# Designing a minibinder for a Bacillota helix-turn-helix regulator

The target is a helix-turn-helix transcriptional regulator from Bacillota.

Target sequence: METLELQELIDQMPLEDDIYLVAELYKNFGDFTRVKILYALTVQEMCVNDLATMLNMSQSSISHQLRVLKQARLIKYVKKGKNVIYSLADSHVKTLLDQAYEHIKE

Starting binder: DDEEEERRRRRKRYLKAMREFLEIMWDILDKLWDYAKENGDNDEVNELQFKLLELDDRVERASRSGDDAAIEEIRERARRLVRAFIRVIRKMRR

Backbone model:
Amino acid sequence: METLELQELIDQMPLEDDIYLVAELYKNFGDFTRVKILYALTVQEMCVNDLATMLNMSQSSISHQLRVLKQARLIKYVKKGKNVIYSLADSHVKTLLDQAYEHIKE
Amino acid sequence: DDEEEERRRRRKRYLKAMREFLEIMWDILDKLWDYAKENGDNDEVNELQFKLLELDDRVERASRSGDDAAIEEIRERARRLVRAFIRVIRKMRR
């Protein structure tokens, strides 16, 4: 491959800083528990107690994971009465989950 | 210019300390969840969690802005949060 041809291919790559950010994003999807929570939230927005019951996990474990997911901007929260209700941050998060699921079903 | 650089260093050190404080408070919250009744009335623990989430958000925003007023607000909210934790812990130990 000629040097000029290789440079043209290199120029088509995303910026290295952007690739780094994409890699950081995907690290959040490397945890089985976090992915389970994210898929549960595709079904319905829920509080800590509901997630703990649905996933058969302790409330403290769910609370910890929700903080991690929130810091990663994968989920959002609102207070409704005495509860905090969690949902996916936006449609992009759902799209990522759907694409990953579609891929493994191939 | 030296004074402005020192302000930036102080702000950075304060926000780092604040993130460490938040880690400790989240660890305590995890323990409070362990003591709370399962699938029952956990209103006070939920309230503490909401306040922690809000403080996390404020610290993140202040890290980007450099606004001194944001730092003072974070300090005041942290003080109120500690008092709220103490109140809940005392109720649970009764």
């Amino acid at each position: 491959m000629e040097t000029l041809e290789l440079q043209e291919l290199i120029d088509q790559m995303p910026l290295e800083d952007d690739i780094y950010l994409v890699a950081e994003l995907y690290k959040n999807f490397g945890d089985f528990t976090r992915v389970k929570i994210l898929y549960a939230l595709t079904v319905q927005e829920m509080c800590v107690n509901d997630l703990a019951t649905m996933l058969n996990m302790s409330q403290s474990s769910i609370s910890h994971q929700l903080r991690v997911l929130k810091q990663a901007r994968l989920i959002k929260y609102v207070k409704k009465g005495k509860n905090v209700i969690y949902s996916l941050a936006d449609s992009h998060v759902k799209t990522l989950l759907d694409q990953a699921y579609e891929h493994i079903k191939e | 210019d030296d004074e402005e650089e020192e302000r930036r260093r102080r702000r950075k050190r304060y926000l780092k300390a604040m993130r460490e404080f938040l880690e400790i408070m989240w660890d305590i919250l995890d323990k409070l969840w362990d003591y709370a009744k399962e699938n029952g009335d956990n209103d006070e623990v939920n309230e503490l969690q909401f306040k922690l989430l809000e403080l996390d958000d404020r610290v993140e925003r202040a890290s980007r802005s450099g606004d001194d007023a944001a730092i003072e607000e974070i300090r005041e909210r942290a003080r109120r949060l500690v008092r709220a934790f103490i109140r809940v812990i005392r109720k649970m130990r009764r």

All structures and binding effects described here are computed, and none has been measured.

## Contacts along the binder's first two helices

Problem: Lys37, on the binder's first helix, only grazes target Gln59. What does Lys37Leu do?

Solution: Predicted binding is about the same. Leucine also just brushes Gln59, so the charge seems to matter little. The starting binder remains the parent, the best design so far, which is replaced only when a candidate improves on it.

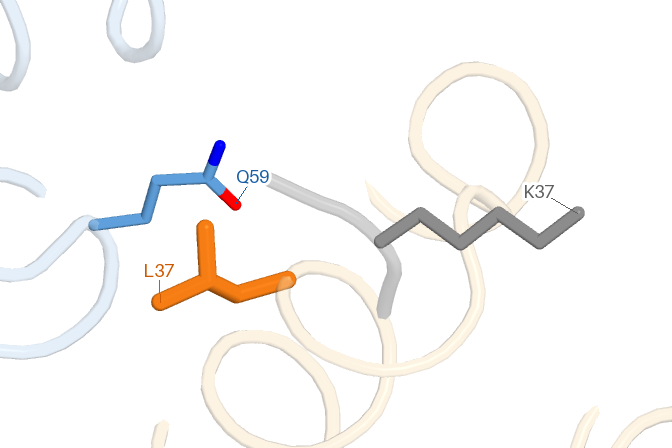
Lys37Leu beside target Gln59, with the old side chain in gray, the new one in orange and the target in blue. Only one of the repeated predictions is pictured each time, with dashes for its possible hydrogen bonds; some don't hold up in repeat predictions, and the text doesn't count them.

Problem: Leu53, on the binder's second helix, rests against target Lys70, Tyr77 and Tyr86. How does Leu53Ala fare?

Solution: It is strongly disfavored by the calculation. No reliable binding arrangement emerges, so there are no new contacts to inspect. Alanine's methyl group is probably too small to fill the space among these residues.

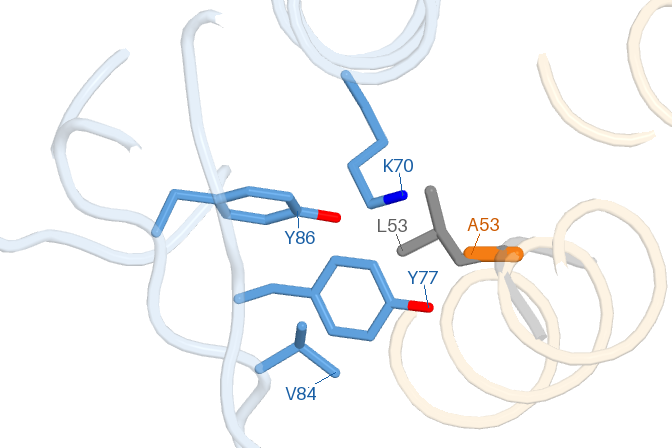
Leu53Ala with target Lys70, Tyr77, Val84 and Tyr86.

Problem: Trp33, on the binder's first helix, covers target Val48, Gln59, Ser60 and Ser63 and hydrogen-bonds to Ser63. What follows from Trp33Ser?

Solution: Predicted binding is weaker. Serine keeps only a faint contact with Gln59, against which binder Lys37 now settles. The likely cost is the broad surface that the indole ring buries.

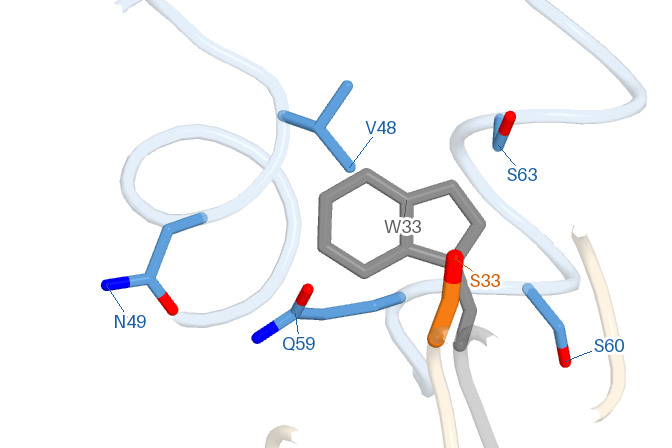
Trp33Ser with target Val48, Gln59, Ser60 and Ser63.

Problem: Trp26, also on the first helix, lies against target Arg67. What is the effect of Trp26Glu?

Solution: The predicted effect is roughly neutral. Glutamate still lies against Arg67 and adds a salt bridge to it. Binder Asp30 also pairs with that arginine, while binder Glu23 and Asp56 lose their bridges, so gains and losses may cancel.

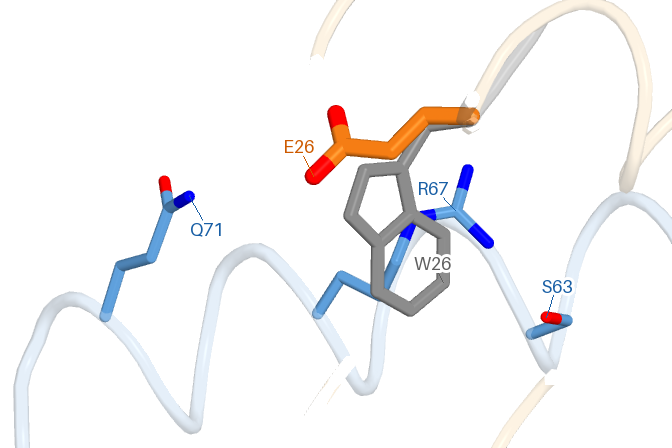
Trp26Glu with target Ser63, Arg67 and Gln71.

Problem: Binder Lys37 sits at the limit of contact with target Gln59. How does Lys37Arg, which keeps the charge, compare?

Solution: The calculation shows no clear preference. Arginine is just as marginal, and a new hydrogen bond from binder Asn42 to Gln59 brings no evident benefit.

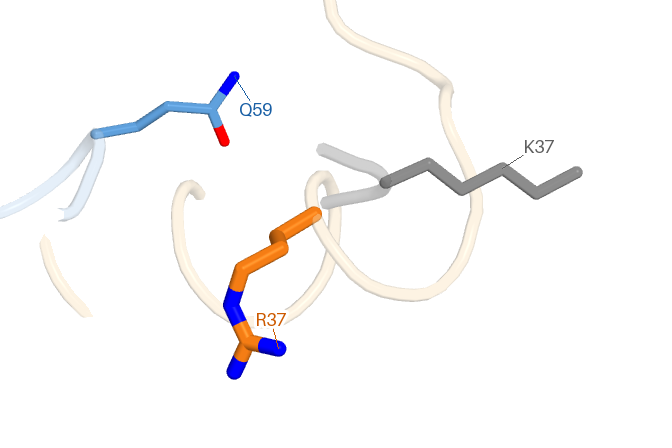
Lys37Arg beside target Gln59.

Problem: Gln49, on the binder's second helix, hydrogen-bonds to target Ser63 and Tyr86. What happens with Gln49Ile?

Solution: Predicted binding hardly changes. Isoleucine gives up the bonds and lightly touches target Val48, Ser63, Val84 and Tyr86. Polar groups must shed water to pair up, so those bonds may bring little net gain.

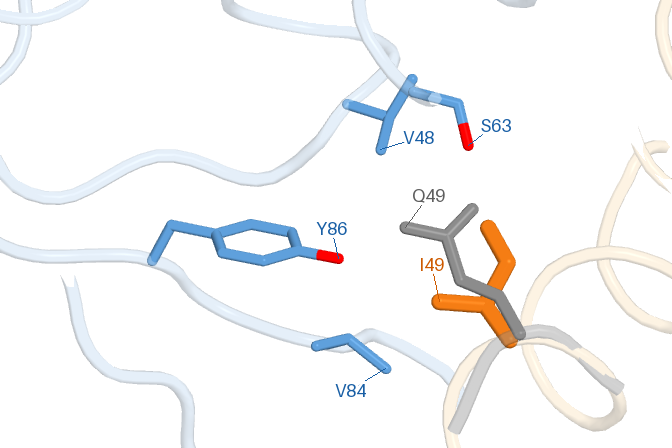
Gln49Ile with target Val48, Ser63, Val84 and Tyr86.

Problem: Glu47, on the same binder helix, forms a salt bridge with target Lys79. Does shortening it through Glu47Asp matter?

Solution: Predicted binding stays level. Aspartate still reaches the lysine, which suggests that either length of acid serves.

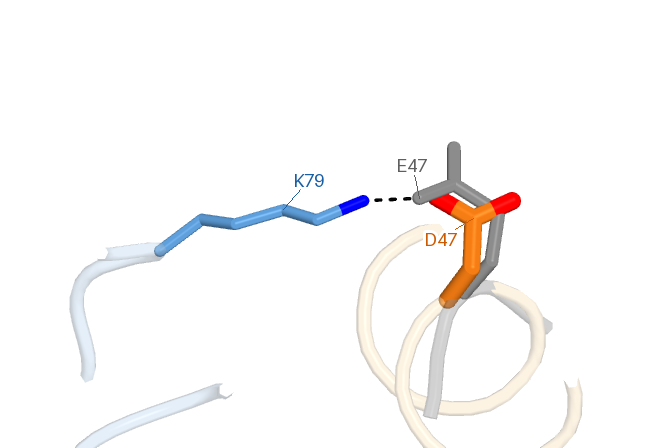
Glu47Asp beside target Lys79.

## Around target Ser60 and Ser63

Problem: Leu29, on the binder's first helix, skims target Ser63. What does Leu29Ile change?

Solution: It is expected neither to help nor to hurt. The contact remains slight, so the branching of the side chain probably matters little to the target.

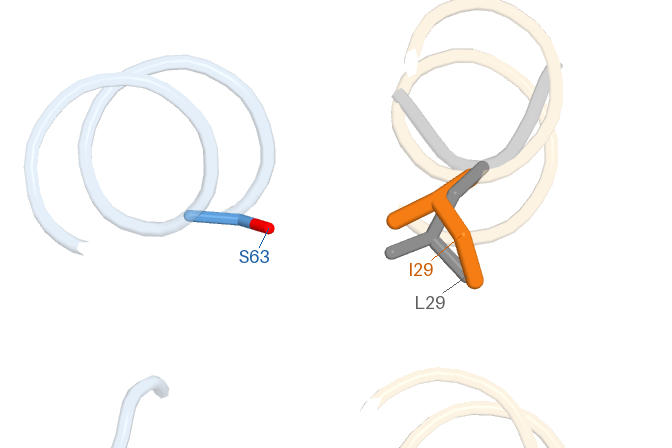
Leu29Ile beside target Ser63.

Problem: The next binder residue, Asp30, makes glancing contact with target Ser60, Ser63 and His64. How does Asp30Gly fare?

Solution: It is predicted to strengthen binding, and this candidate becomes the parent. Glycine only brushes Ser60, so no new contact explains the gain. Glycine usually destabilizes helices, but removing a charged group that lacks a good partner may outweigh that cost.

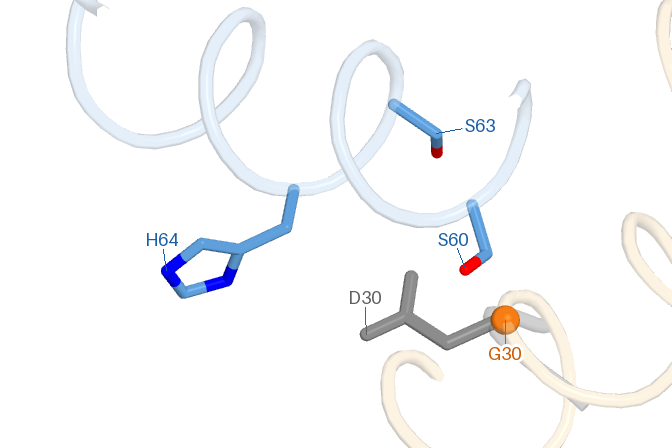
Asp30Gly with target Ser60, Ser63 and His64.

## Against the target's strands

Problem: Binder Leu53 nestles against target Lys70 and the strand residues Tyr77 and Tyr86. What does the larger side chain of Leu53Trp do?

Solution: The predicted effect is negative. Tryptophan keeps those contacts, reaches target Leu66 and Arg67, and hydrogen-bonds to Tyr86. However, binder Trp33 loses its bond to target Ser63, and binder Asp56 its bridge to Lys70. The bulky ring may shift how the binder sits.

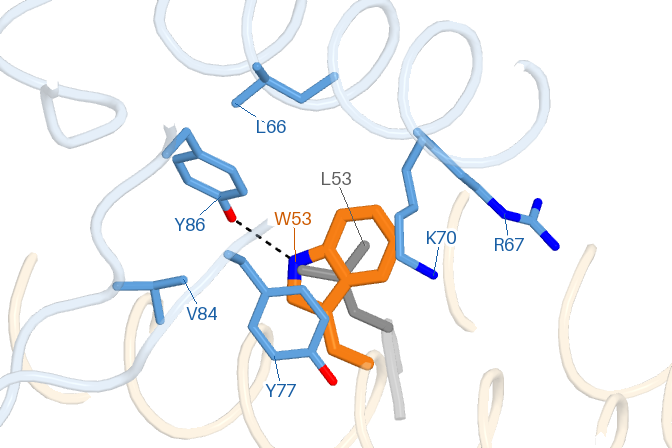
Leu53Trp with target Leu66, Arg67, Lys70, Tyr77 and Tyr86.

Problem: Phe50, on the binder's second helix, lies across target Tyr77, Lys79 and Val84. How does Phe50His compare?

Solution: It is expected to hurt. Histidine touches the same residues, but binder Trp33 and Asp34 lose their hydrogen bonds to target Ser63 and Ser60, respectively. A smaller, more polar ring may be a poorer match for this largely nonpolar patch.

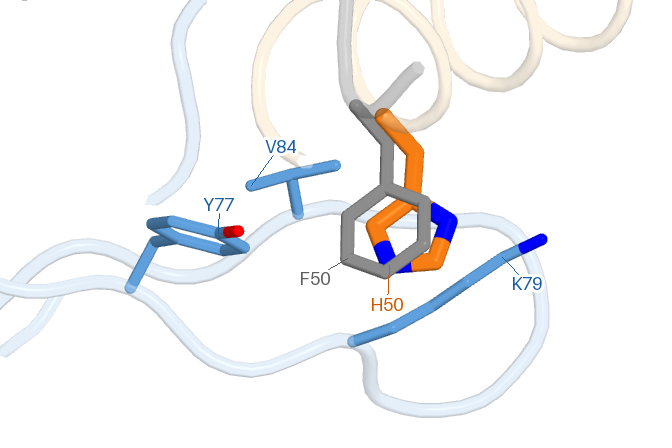
Phe50His with target Tyr77, Lys79 and Val84.

Problem: Binder Leu53 meets target Lys70, Tyr77 and Tyr86 with a nonpolar side chain. What happens when Leu53Glu introduces a charge?

Solution: Predicted binding is about equal to the parent's. Glutamate preserves the packing, hydrogen-bonds to Tyr86 and takes over the Lys70 salt bridge from binder Asp56. The cost of partly burying a charge may offset the new bonds.

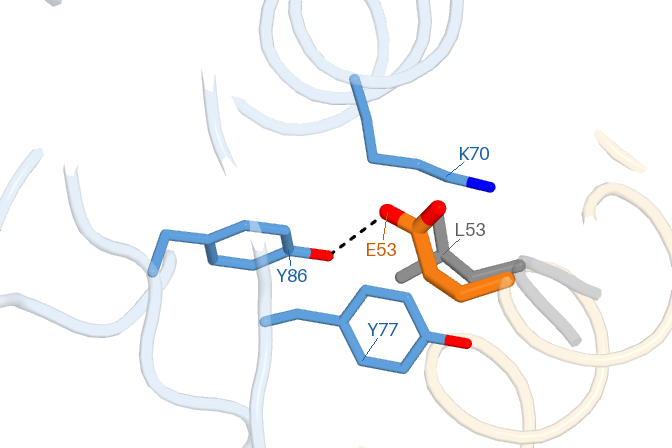
Leu53Glu with target Lys70, Tyr77 and Tyr86.

Problem: The parent still has Leu53 against target Lys70, Tyr77 and Tyr86. What about Leu53His?

Solution: It is favored by the calculation and joins Gly30 in the new parent. Histidine retains the packing and hydrogen-bonds to Tyr86. The backbone of binder Gly30 replaces binder Asp34 in bonding to target Ser60, and binder Asp56 trades its Lys70 bridge for contact with target Gln71. Tryptophan and glutamate also bond to Tyr86, so histidine's advantage may be that it does so with moderate bulk and no obligatory charge.

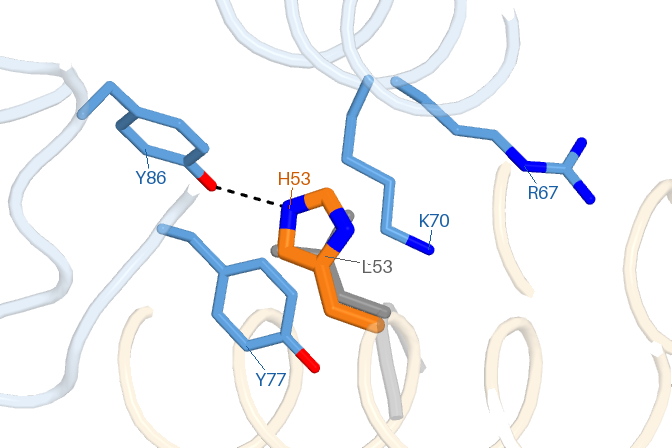
Leu53His with target Arg67, Lys70, Tyr77 and Tyr86.

## Around target Arg67 and Tyr77

Problem: Glu23, on the binder's first helix, pairs with the charge of target Arg67. What does Glu23Asp do?

Solution: The prediction is essentially unchanged. The salt bridge survives, probably because the long arginine side chain can accommodate either acid.

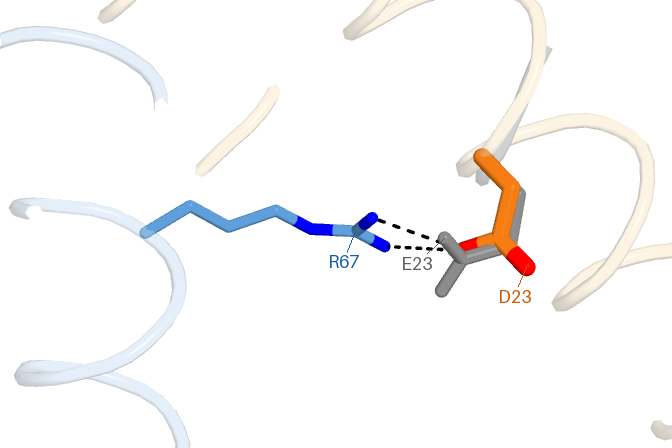
Glu23Asp beside target Arg67.

Problem: Glu54, on the binder's second helix, scarcely reaches target Tyr77. What comes of reversing its charge with Glu54Lys?

Solution: The predicted effect is negligible. Lysine lies more fully against Tyr77, but that added contact apparently contributes little.

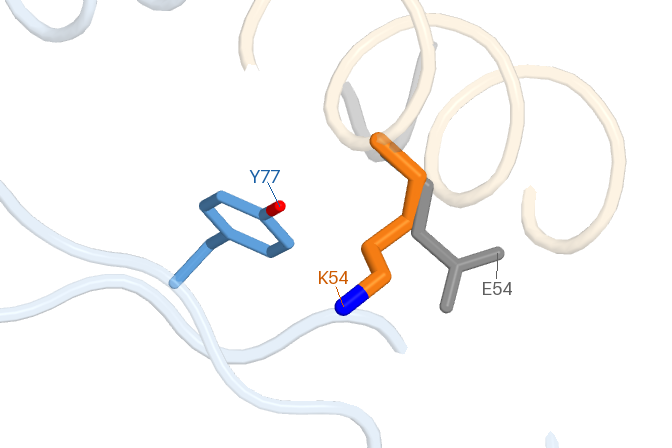
Glu54Lys beside target Tyr77.

Problem: In this parent, binder Phe50 presses on target Tyr77 and Lys79. How does Phe50Met fare?

Solution: The substitution is predicted to weaken binding. Methionine stays against Lys79 but no longer covers Tyr77, and binder Asp57 loses its hydrogen bond to that tyrosine. Together with Phe50His, this suggests that the site prefers a side chain that is both aromatic and nonpolar.

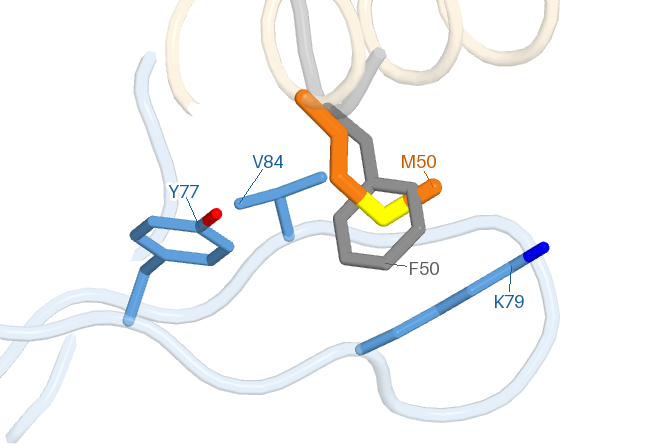
Phe50Met with target Tyr77, Lys79 and Val84.

Problem: Asp56, on the binder's second helix, bridges to target Arg67 and leans on target Gln71. Does lengthening it through Asp56Glu matter?

Solution: Predicted binding is much the same. Glutamate keeps these interactions, binder Glu60 gains a hydrogen bond to Gln71, and the bond to target Ser60 passes from binder Gly30 back to Asp34. The two arrangements appear to be of similar value.

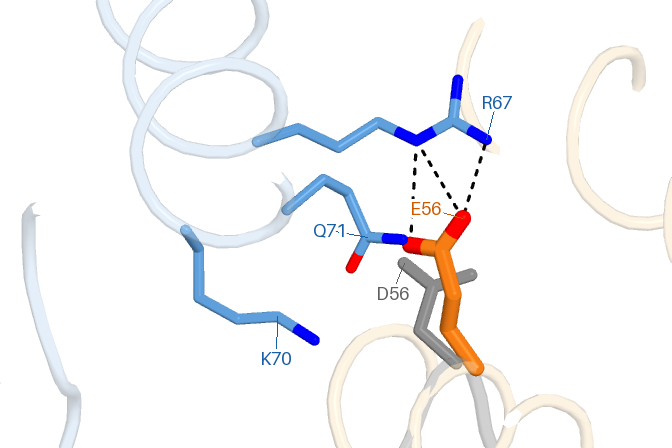
Asp56Glu with target Arg67, Lys70 and Gln71.

Problem: Binder Trp26 still rests on target Arg67. What is the effect of Trp26Phe?

Solution: Predicted binding is much weaker. Phenylalanine still touches Arg67, and binder Asp56 gains bonds to target Lys70 and Gln71, but binder Gly30 and Trp33 lose their hydrogen bonds to target Ser60 and Ser63. Phenylalanine may lack both tryptophan's breadth and the compensating charge of glutamate. That reading is tentative, since glutamate was tried in an earlier parent and the contacts do not fully explain so large a drop.

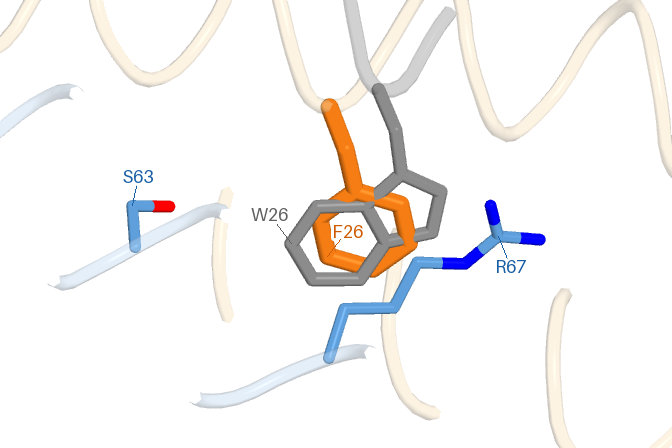
Trp26Phe with target Ser63 and Arg67.

## The interface as a whole

The best design carries Asp30Gly/Leu53His, and its predicted binding is far stronger than that of the starting binder.

Final binder: DDEEEERRRRRKRYLKAMREFLEIMWDILGKLWDYAKENGDNDEVNELQFKLHELDDRVERASRSGDDAAIEEIRERARRLVRAFIRVIRKMRR

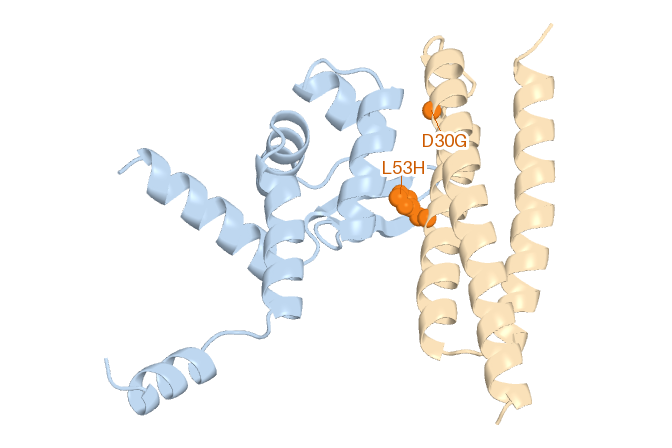
The final complex, with the target in pale blue, the binder in pale orange and the side chains that differ from the start as orange spheres.

The predictions favor an interface carried by binder positions 26, 33, 50 and 53. On the first helix, they favor broad tryptophan rings at 26, against target Arg67, and at 33, against target Val48, Gln59 and Ser63. Glutamate is tolerated at 26 in the starting binder, and glycine is preferred to aspartate at 30. On the second helix, they favor a nonpolar aromatic ring at 50, over target Tyr77 and Lys79. At 53 they favor histidine, a medium-sized side chain that fits among target Lys70, Tyr77 and Tyr86 while hydrogen-bonding to Tyr86.

The substitutions tried at binder positions 23, 29, 37, 47, 49, 54 and 56 make little predicted difference, and either acid serves opposite target Arg67 and Lys79. The calculations argue against a tiny or very bulky residue at 53, serine at 33, histidine or methionine at 50, and phenylalanine at 26.